Client: The target is 7-cyano-7-deazaguanine synthase from Actinomycetes; the sequence may be one domain of it.
Target sequence: MTTENRAVALLSGGPDSVVAAALARESGYRIYGLYINYGQRTGKRDFRQAERTAQWLGVEELRVAYCPFLGKVGGSPLTDLSLRLGDDNRSSEYVPFRNTVFCSLAVAWAEILGAQKVVIGSIGGPWITPDNKPSYFAALNALIQEGSRSEIQAWAPLGAMSKAEVVSVGTRLGVPFGLTWSCQNDEEEPCGECNNCRDRAVGFAGNNLADPLLARTPR
Starting binder sequence: MLKKEEYDKMFEKKKFTKKKAENFYIQLGRIFLRRGDRKKVEEVLEIVKDSKNVKKQYEELKKEFNS

The predicted pose of the binder on its target:
Amino acid sequence: MTTENRAVALLSGGPDSVVAAALARESGYRIYGLYINYGQRTGKRDFRQAERTAQWLGVEELRVAYCPFLGKVGGSPLTDLSLRLGDDNRSSEYVPFRNTVFCSLAVAWAEILGAQKVVIGSIGGPWITPDNKPSYFAALNALIQEGSRSEIQAWAPLGAMSKAEVVSVGTRLGVPFGLTWSCQNDEEEPCGECNNCRDRAVGFAGNNLADPLLARTPR
Amino acid sequence: MLKKEEYDKMFEKKKFTKKKAENFYIQLGRIFLRRGDRKKVEEVLEIVKDSKNVKKQYEELKKEFNS
């Protein structure tokens, strides 16, 4: 077996990352999963969901990387419990330079593996955070070409898609959305009020589909 | 209280049909039922009570809410 057709997929435990990885698998890539704990407030739940979706994907290996510095510097409500999650002001949900740090770790592992792709679940605009834009990925790939000894490309296969389109693609691919978590709060149930809960509801409503995460529980 | 004015603006921006907007409310109702937020479930039920588009989902949500 050659090292060709390998991809490192960033798996967050959320729906977008697993749909992106499933598209890479459909394209013929053997998937190596990377979960990054950067001090996010939902970290334990996110990792459990990343494990479950990695198992469904049939990943060759799931690795955990730790980036506690991002959490320790503060300044984001996603990592600092003393800060409030913003209403609809998504700028307060920005973790500075996060996707560059994540992709750099993934590229380093991809080079060791002989992989050709690093897969990230960024979706289409509007882009409140700059590290999700198509122009950002173009710049990132120029950087990878200059700084890597290997032919590796960062790839956001959902980069032109709405949340509804992501849910539609994931449904076609059989993605087990009930094994994914979107809420930004670390609670037993989704909060229903944060931006991620809203975006998830938009995605399923846009397809006239029930969200399997919310399936009726026995009494 | 539900953020109905905010959601109405969102539906307009996303060009949601009435059915898609009602499905959005049904999904929120499911979340709030699981959390035990009975006031928000009541708000959802009132918003969609006369809908032909989500009648089945409304009846299921209402049944669970009352059980």

Consultant: Every structure and every effect on binding discussed here is computed, not measured in an experiment.

Client: Round one makes two swaps in the binder's helix 2, N23V and F32Y. What do the old residues touch, and what happens?

Consultant: Binder N23 rests on target A205 and hydrogen-bonds to target N208, while F32 lies against G192 and E193. With both swaps, the design is far less likely to bind, by the model, so the start remains the incumbent. The model can't settle on a reliable placement for the pair, so there are no new contacts to read. F32Y adds a polar hydroxyl to a ring that sits against the target, which may not suit it, but this round can't separate the two swaps.

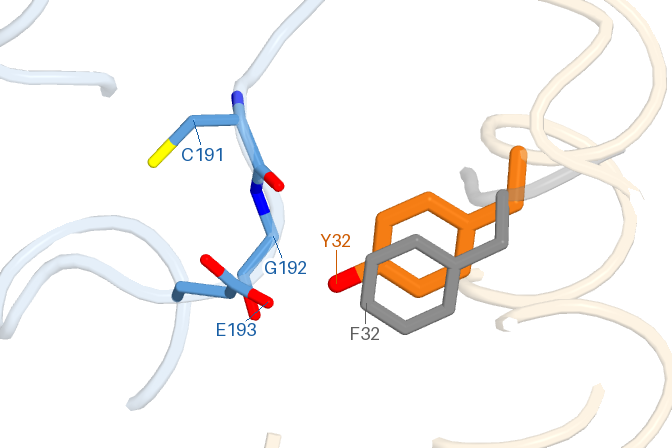
Close-up of F32Y laid onto the earlier design's pose, with the old side chain in gray, the new one in orange and target residues C191, G192 and E193 in blue. Only one of the repeated predictions is pictured each time, with dashes for its possible hydrogen bonds; the text goes by what most predictions agree on, which may be fewer bonds.

Client: Round two pairs Y7F in helix 1 with K40R in helix 3. Both look conservative. Are they?

Consultant: Y7 makes only slight contact with target G192 and R198, and K40 forms a salt bridge with target E193. The pair ranks far lower than the incumbent and is dropped. Again the binding pose is uncertain. Arginine keeps lysine's positive charge and phenylalanine keeps tyrosine's ring, so the known contacts don't explain so large a fall.

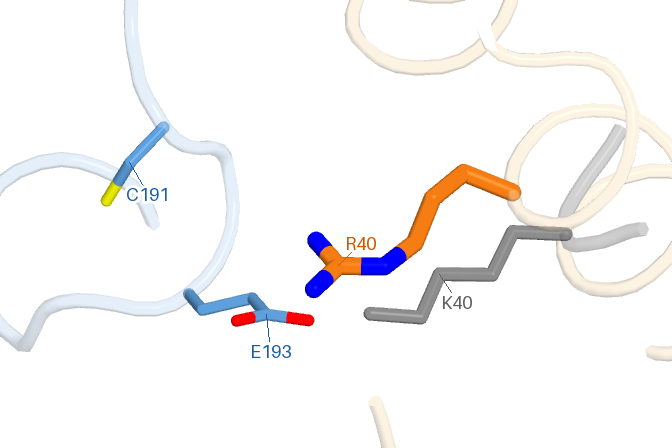
K40R laid onto the earlier design's pose, near target C191 and E193.

Client: Round three returns to position 32 with a single swap, F32T. Does the aromatic ring matter against G192 and E193?

Consultant: It seems to. F32T is predicted to be severely damaging, and the incumbent keeps its phenylalanine. No trustworthy pose emerges for the variant. Threonine is smaller and has no ring, so it probably can't cover the same surface.

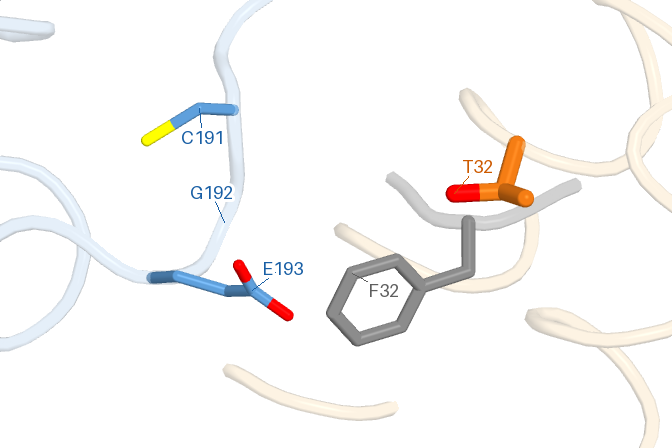
F32T laid onto the earlier design's pose, beside target C191, G192 and E193.

Client: Round four is K19D, at the start of helix 2. The old lysine lies against target N208. What does a reversed charge do there?

Consultant: The modelled interface deteriorates sharply, and K19 stays. The variant has no dependable pose. N208 is uncharged, so this one contact doesn't account for the size of the drop.

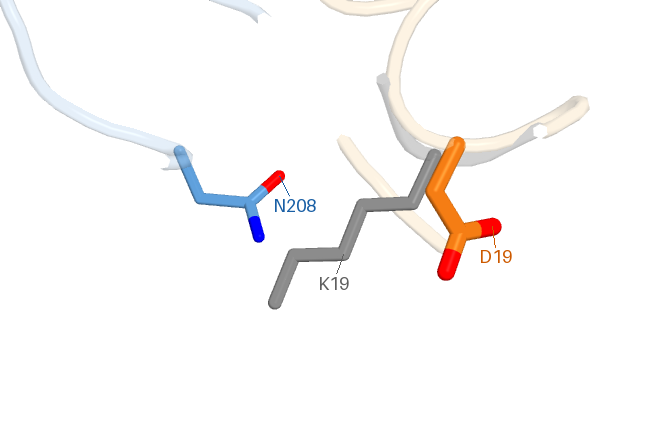
K19D laid onto the earlier design's pose, with target N208.

Client: Round five makes two swaps in helix 2: N23V again, now with Q27N. N23 still has A205 and its hydrogen bond to N208, and Q27 hydrogen-bonds to the backbone of target L209. How does the pair fare?

Consultant: It ranks higher, so V23 and N27 are carried forward together in a new incumbent. V23 gives up the hydrogen bond but now rests on both A205 and N208. N27 keeps the bond to the L209 backbone with a shorter side chain. Nearby, F24 loses its contact with target R198. Valine's nonpolar side chain probably suits A205, though neither swap is tested alone.

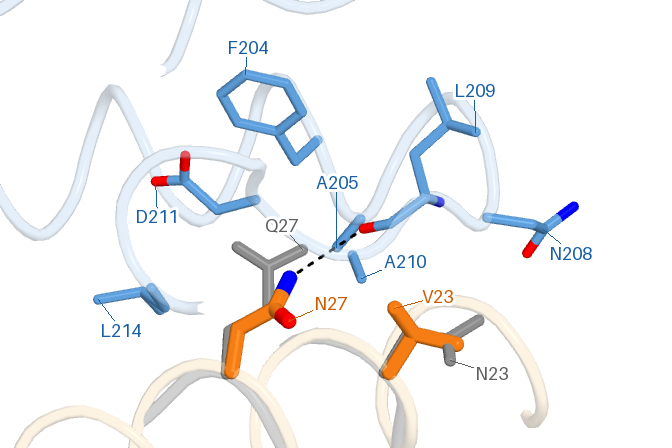
Q27N and N23V, with target F204, A205, N208, L209, A210, D211 and L214.

Client: Round six is R34L, further along helix 2. R34 forms a salt bridge with target E189, touches L214 and hydrogen-bonds to L214's backbone. Could leucine serve here?

Consultant: Not according to the model, which makes R34L far less likely to bind; the incumbent stands. The variant's pose is unreliable. Leucine is uncharged, so it can't pair with E189, and that is the likely cost.

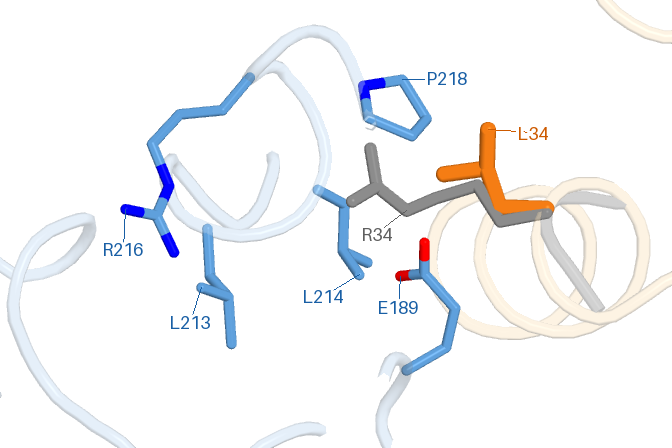
R34L laid onto the earlier design's pose, near target E189, L213, L214, R216 and P218.

Client: Round seven combines M10D in helix 1 with R35P in helix 2. What is at stake?

Consultant: M10 lies against target R198 and V202. R35 does more: it forms a salt bridge with E187, hydrogen-bonds to the backbones of E189 and P190, and touches E189 and C191. Together the swaps are predicted to be highly damaging, and neither is kept. With no secure pose, the blame can't be divided. Aspartate puts a charge beside nonpolar V202, and proline removes a positive charge facing E187, so either could contribute.

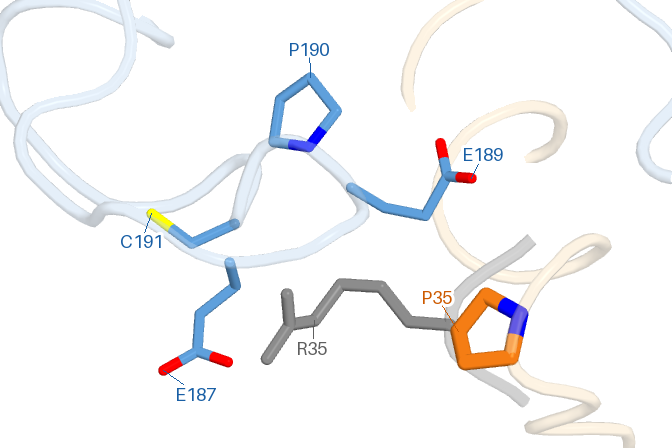
R35P, with target E187, E189, P190 and C191.

Client: Round eight repeats Y7F with K40R, this time on the incumbent carrying V23 and N27. The old contacts are unchanged: Y7 grazes G192 and R198, and K40 pairs with E193. Does the new background help?

Consultant: No. The pair again ranks far below the incumbent, again without a believable pose, and Y7 and K40 stay. The contacts still offer no clear reason, and the two swaps remain unseparated.

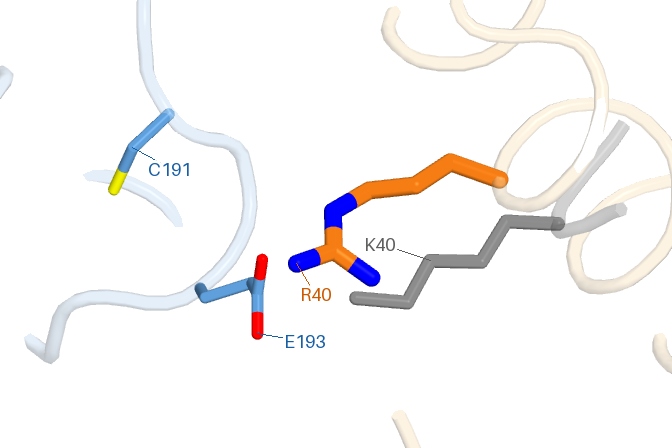
K40R laid onto the earlier design's pose, beside target C191 and E193.

Client: Round nine is R35K alone. It keeps the positive charge near E187. Is that enough?

Consultant: Apparently not: the modelled interface deteriorates greatly, and R35 stays. K35 touches E189 and hydrogen-bonds to the backbone of C191, but the salt bridge with E187 and the hydrogen bonds to the backbones of E189 and P190 are gone. Lysine has the charge but fewer hydrogen-bonding groups than arginine, which may be why it falls short.

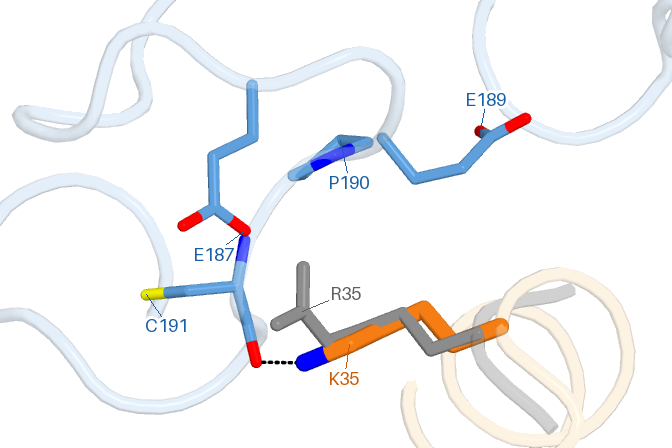
R35K, with target E187, E189, P190 and C191.

Client: Round ten is E6K in helix 1. E6 forms a salt bridge with target R198 but sits close to D88, which shares its negative charge. What does reversing the charge do?

Consultant: E6K is predicted to be advantageous, and K6 joins the incumbent. The pattern flips: K6 forms a salt bridge with D88 and now sits near the like-charged R198. Elsewhere, F24 regains contact with R198, N27 adds a hydrogen bond to the backbone of D211, and K3 is no longer close to R198. Attraction to D88 in place of repulsion probably helps, on balance.

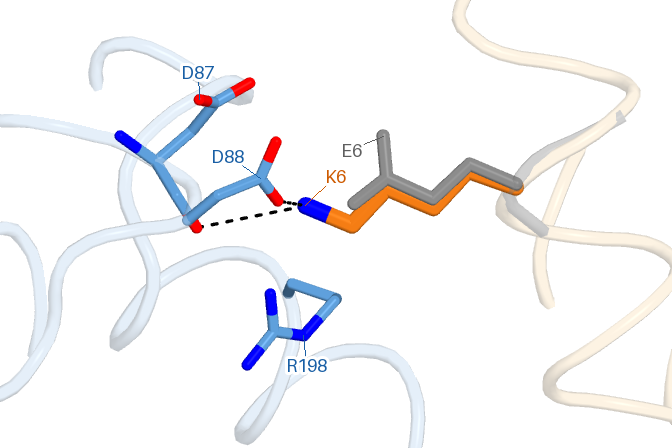
E6K, with target D87, D88 and R198.

Client: Round eleven is K20Q in helix 2. K20 lies over target A205, G206 and N208. Does losing its charge matter?

Consultant: The design becomes more likely to bind, by the model, so Q20 is carried forward. Q20 still covers A205 and G206 and gains a hydrogen bond to the backbone of G206, while N27 loses its bond to D211's backbone. A neutral polar side chain seems a better match here, where the old lysine had no acidic partner.

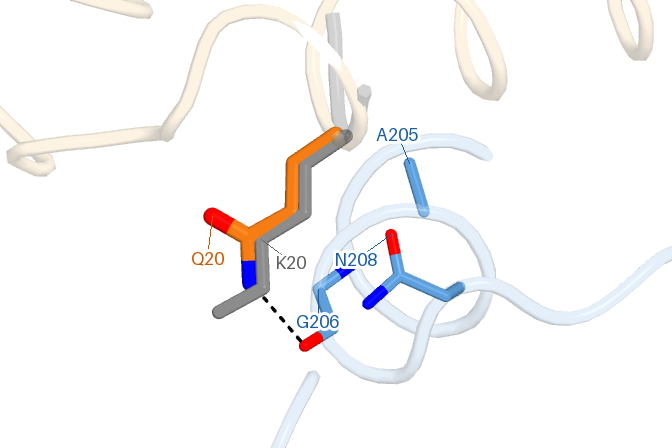
K20Q, with target A205, G206 and N208.

Client: Round twelve is R35S. In the incumbent, R35 has its salt bridge with E187, its hydrogen bonds to the backbones of E189 and P190, and contact with C191. What can serine keep?

Consultant: Very little. R35S ranks far lower, and the arginine remains. S35 only grazes E189 and P190. R34 gains a hydrogen bond to the backbone of L213, but binder D37 now lies near the like-charged E193. Serine is short and uncharged, so it likely can't replace arginine's reach or its pairing with E187.

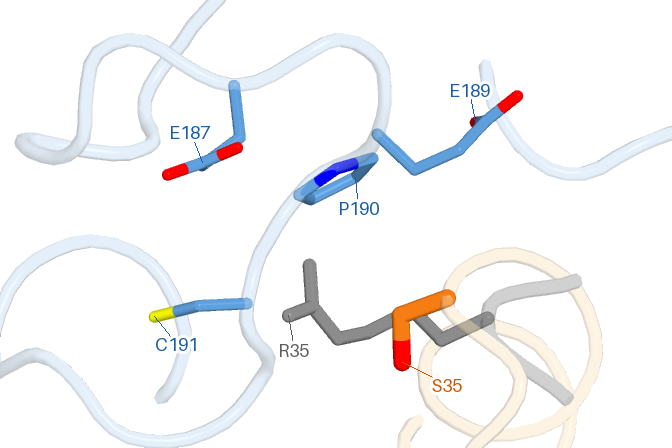
R35S, with target E187, E189, P190 and C191.

Client: Round thirteen is R34E. R34 now pairs with E189, touches L214, R216 and P218, and hydrogen-bonds to the backbone of R216, whose positive charge is also close by. Might a negative residue gain from R216?

Consultant: The prediction is strongly damaging, and R34 stays. E34 sits against E189, negative beside negative, and that repulsion is the likely problem. It is binder E64, not E34, that picks up a salt bridge with R216. I31 also loses P190, and R35 loses its hydrogen bond to E189's backbone.

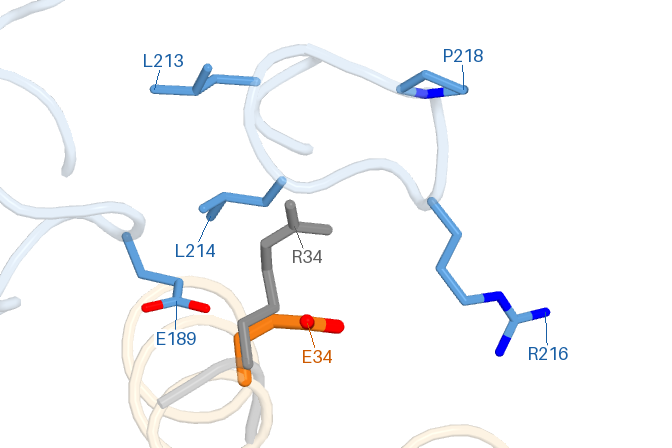
R34E, with target E189, L213, L214, R216 and P218.

Client: Round fourteen pairs N27D with R34D. N27 holds the backbone of L209, and R34 has the same contacts as before. What follows?

Consultant: The double swap is far less likely to bind, by the model, and the incumbent is unchanged. No firm pose comes out. R34D again sets a negative charge near E189, a plausible cause, but N27D's share can't be read from this round.

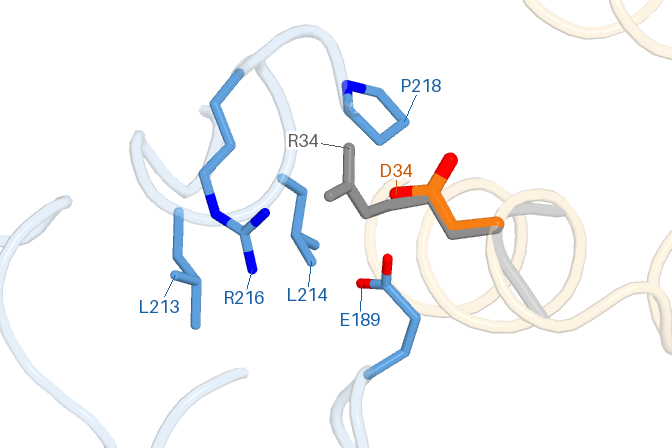
R34D laid onto the earlier design's pose, near target E189, L213, L214, R216 and P218.

Client: Round fifteen is N27D alone, so it isolates that share. What does the charge do beside L209?

Consultant: N27D ranks lower, a plain loss but not one of the large ones, and N27 stays. D27 drops the hydrogen bond to L209's backbone and rests on L214 instead. A charged group against a nonpolar leucine is probably a poor trade. The heavier loss in round fourteen therefore suggests that R34D adds damage of its own.

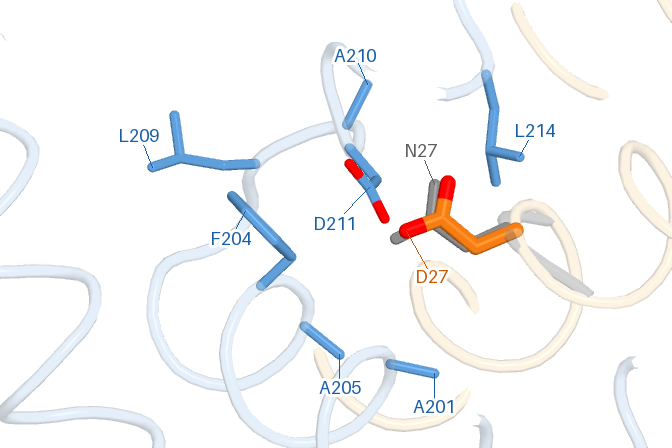
N27D, with target A201, F204, A205, L209, A210, D211 and L214.

Client: Round sixteen is F24V in helix 2. F24 lies against target A201 and V202. Valine is nonpolar too, so does it do the job?

Consultant: The modelled interface worsens drastically, and F24 is retained. The variant has no convincing pose. Valine is smaller and lacks the ring, so it probably fills less of the space over A201 and V202.

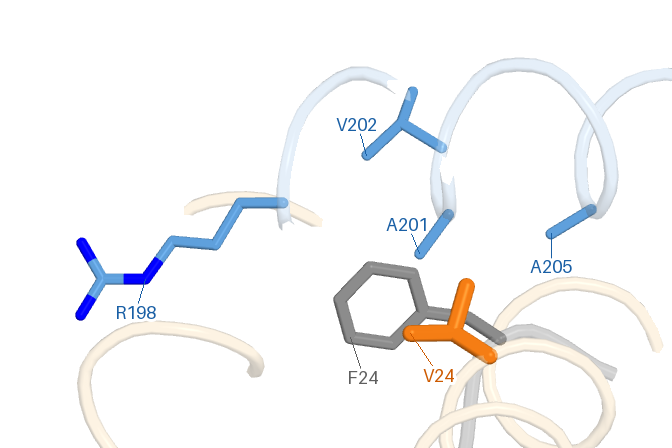
F24V laid onto the earlier design's pose, near target R198, A201, V202 and A205.

Client: Which design leads overall, then?

Consultant: The incumbent from round eleven, which carries E6K, K20Q, N23V and Q27N. It ranks far above the start, by the model.
Final binder sequence: MLKKEKYDKMFEKKKFTKKQAEVFYINLGRIFLRRGDRKKVEEVLEIVKDSKNVKKQYEELKKEFNS

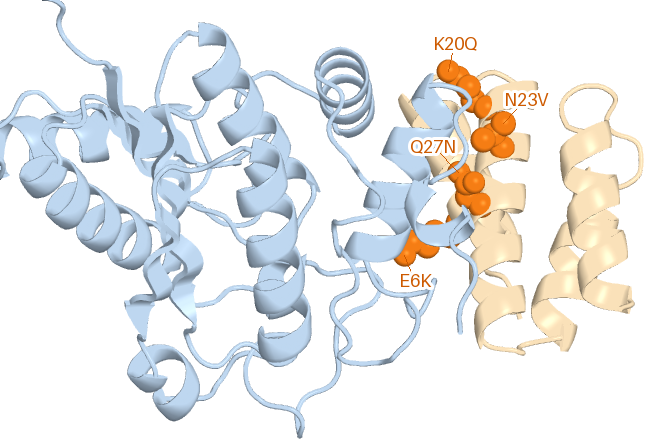
The whole final complex, with the target in pale blue, the binder in pale orange and the side chains that differ from the start as orange spheres.

Client: What does this target want from a binder?

Consultant: The predictions favor a helix 2 that ends in two arginines. R34 faces E189, and leucine or glutamate there ranks far lower. R35 faces E187 and the neighboring backbone, and neither lysine nor serine replaces it, so positive charge alone isn't enough.

They also favor large aromatic side chains at 24, over A201 and V202, and at 32, against G192 and E193. Valine fails at 24 and threonine at 32; tyrosine at 32 is tested only alongside N23V, so its effect is less certain.

Between these anchors, the model prefers neutral side chains: glutamine at 20, over A205 and G206, and asparagine rather than aspartate at 27, near L209. Valine at 23 looks suitable beside A205 and N208, but its gain comes jointly with Q27N. In helix 1, lysine at 6 suits D88 better than glutamate does.

What to avoid, on these predictions, is negative charge at 19, 27 or 34, and small replacements for the key aromatics and arginines. Keeping Y7 and K40 together is the safer choice, since changing both fails twice for reasons the contacts don't show. M10 is also best left alone, though aspartate there is tried only together with R35P.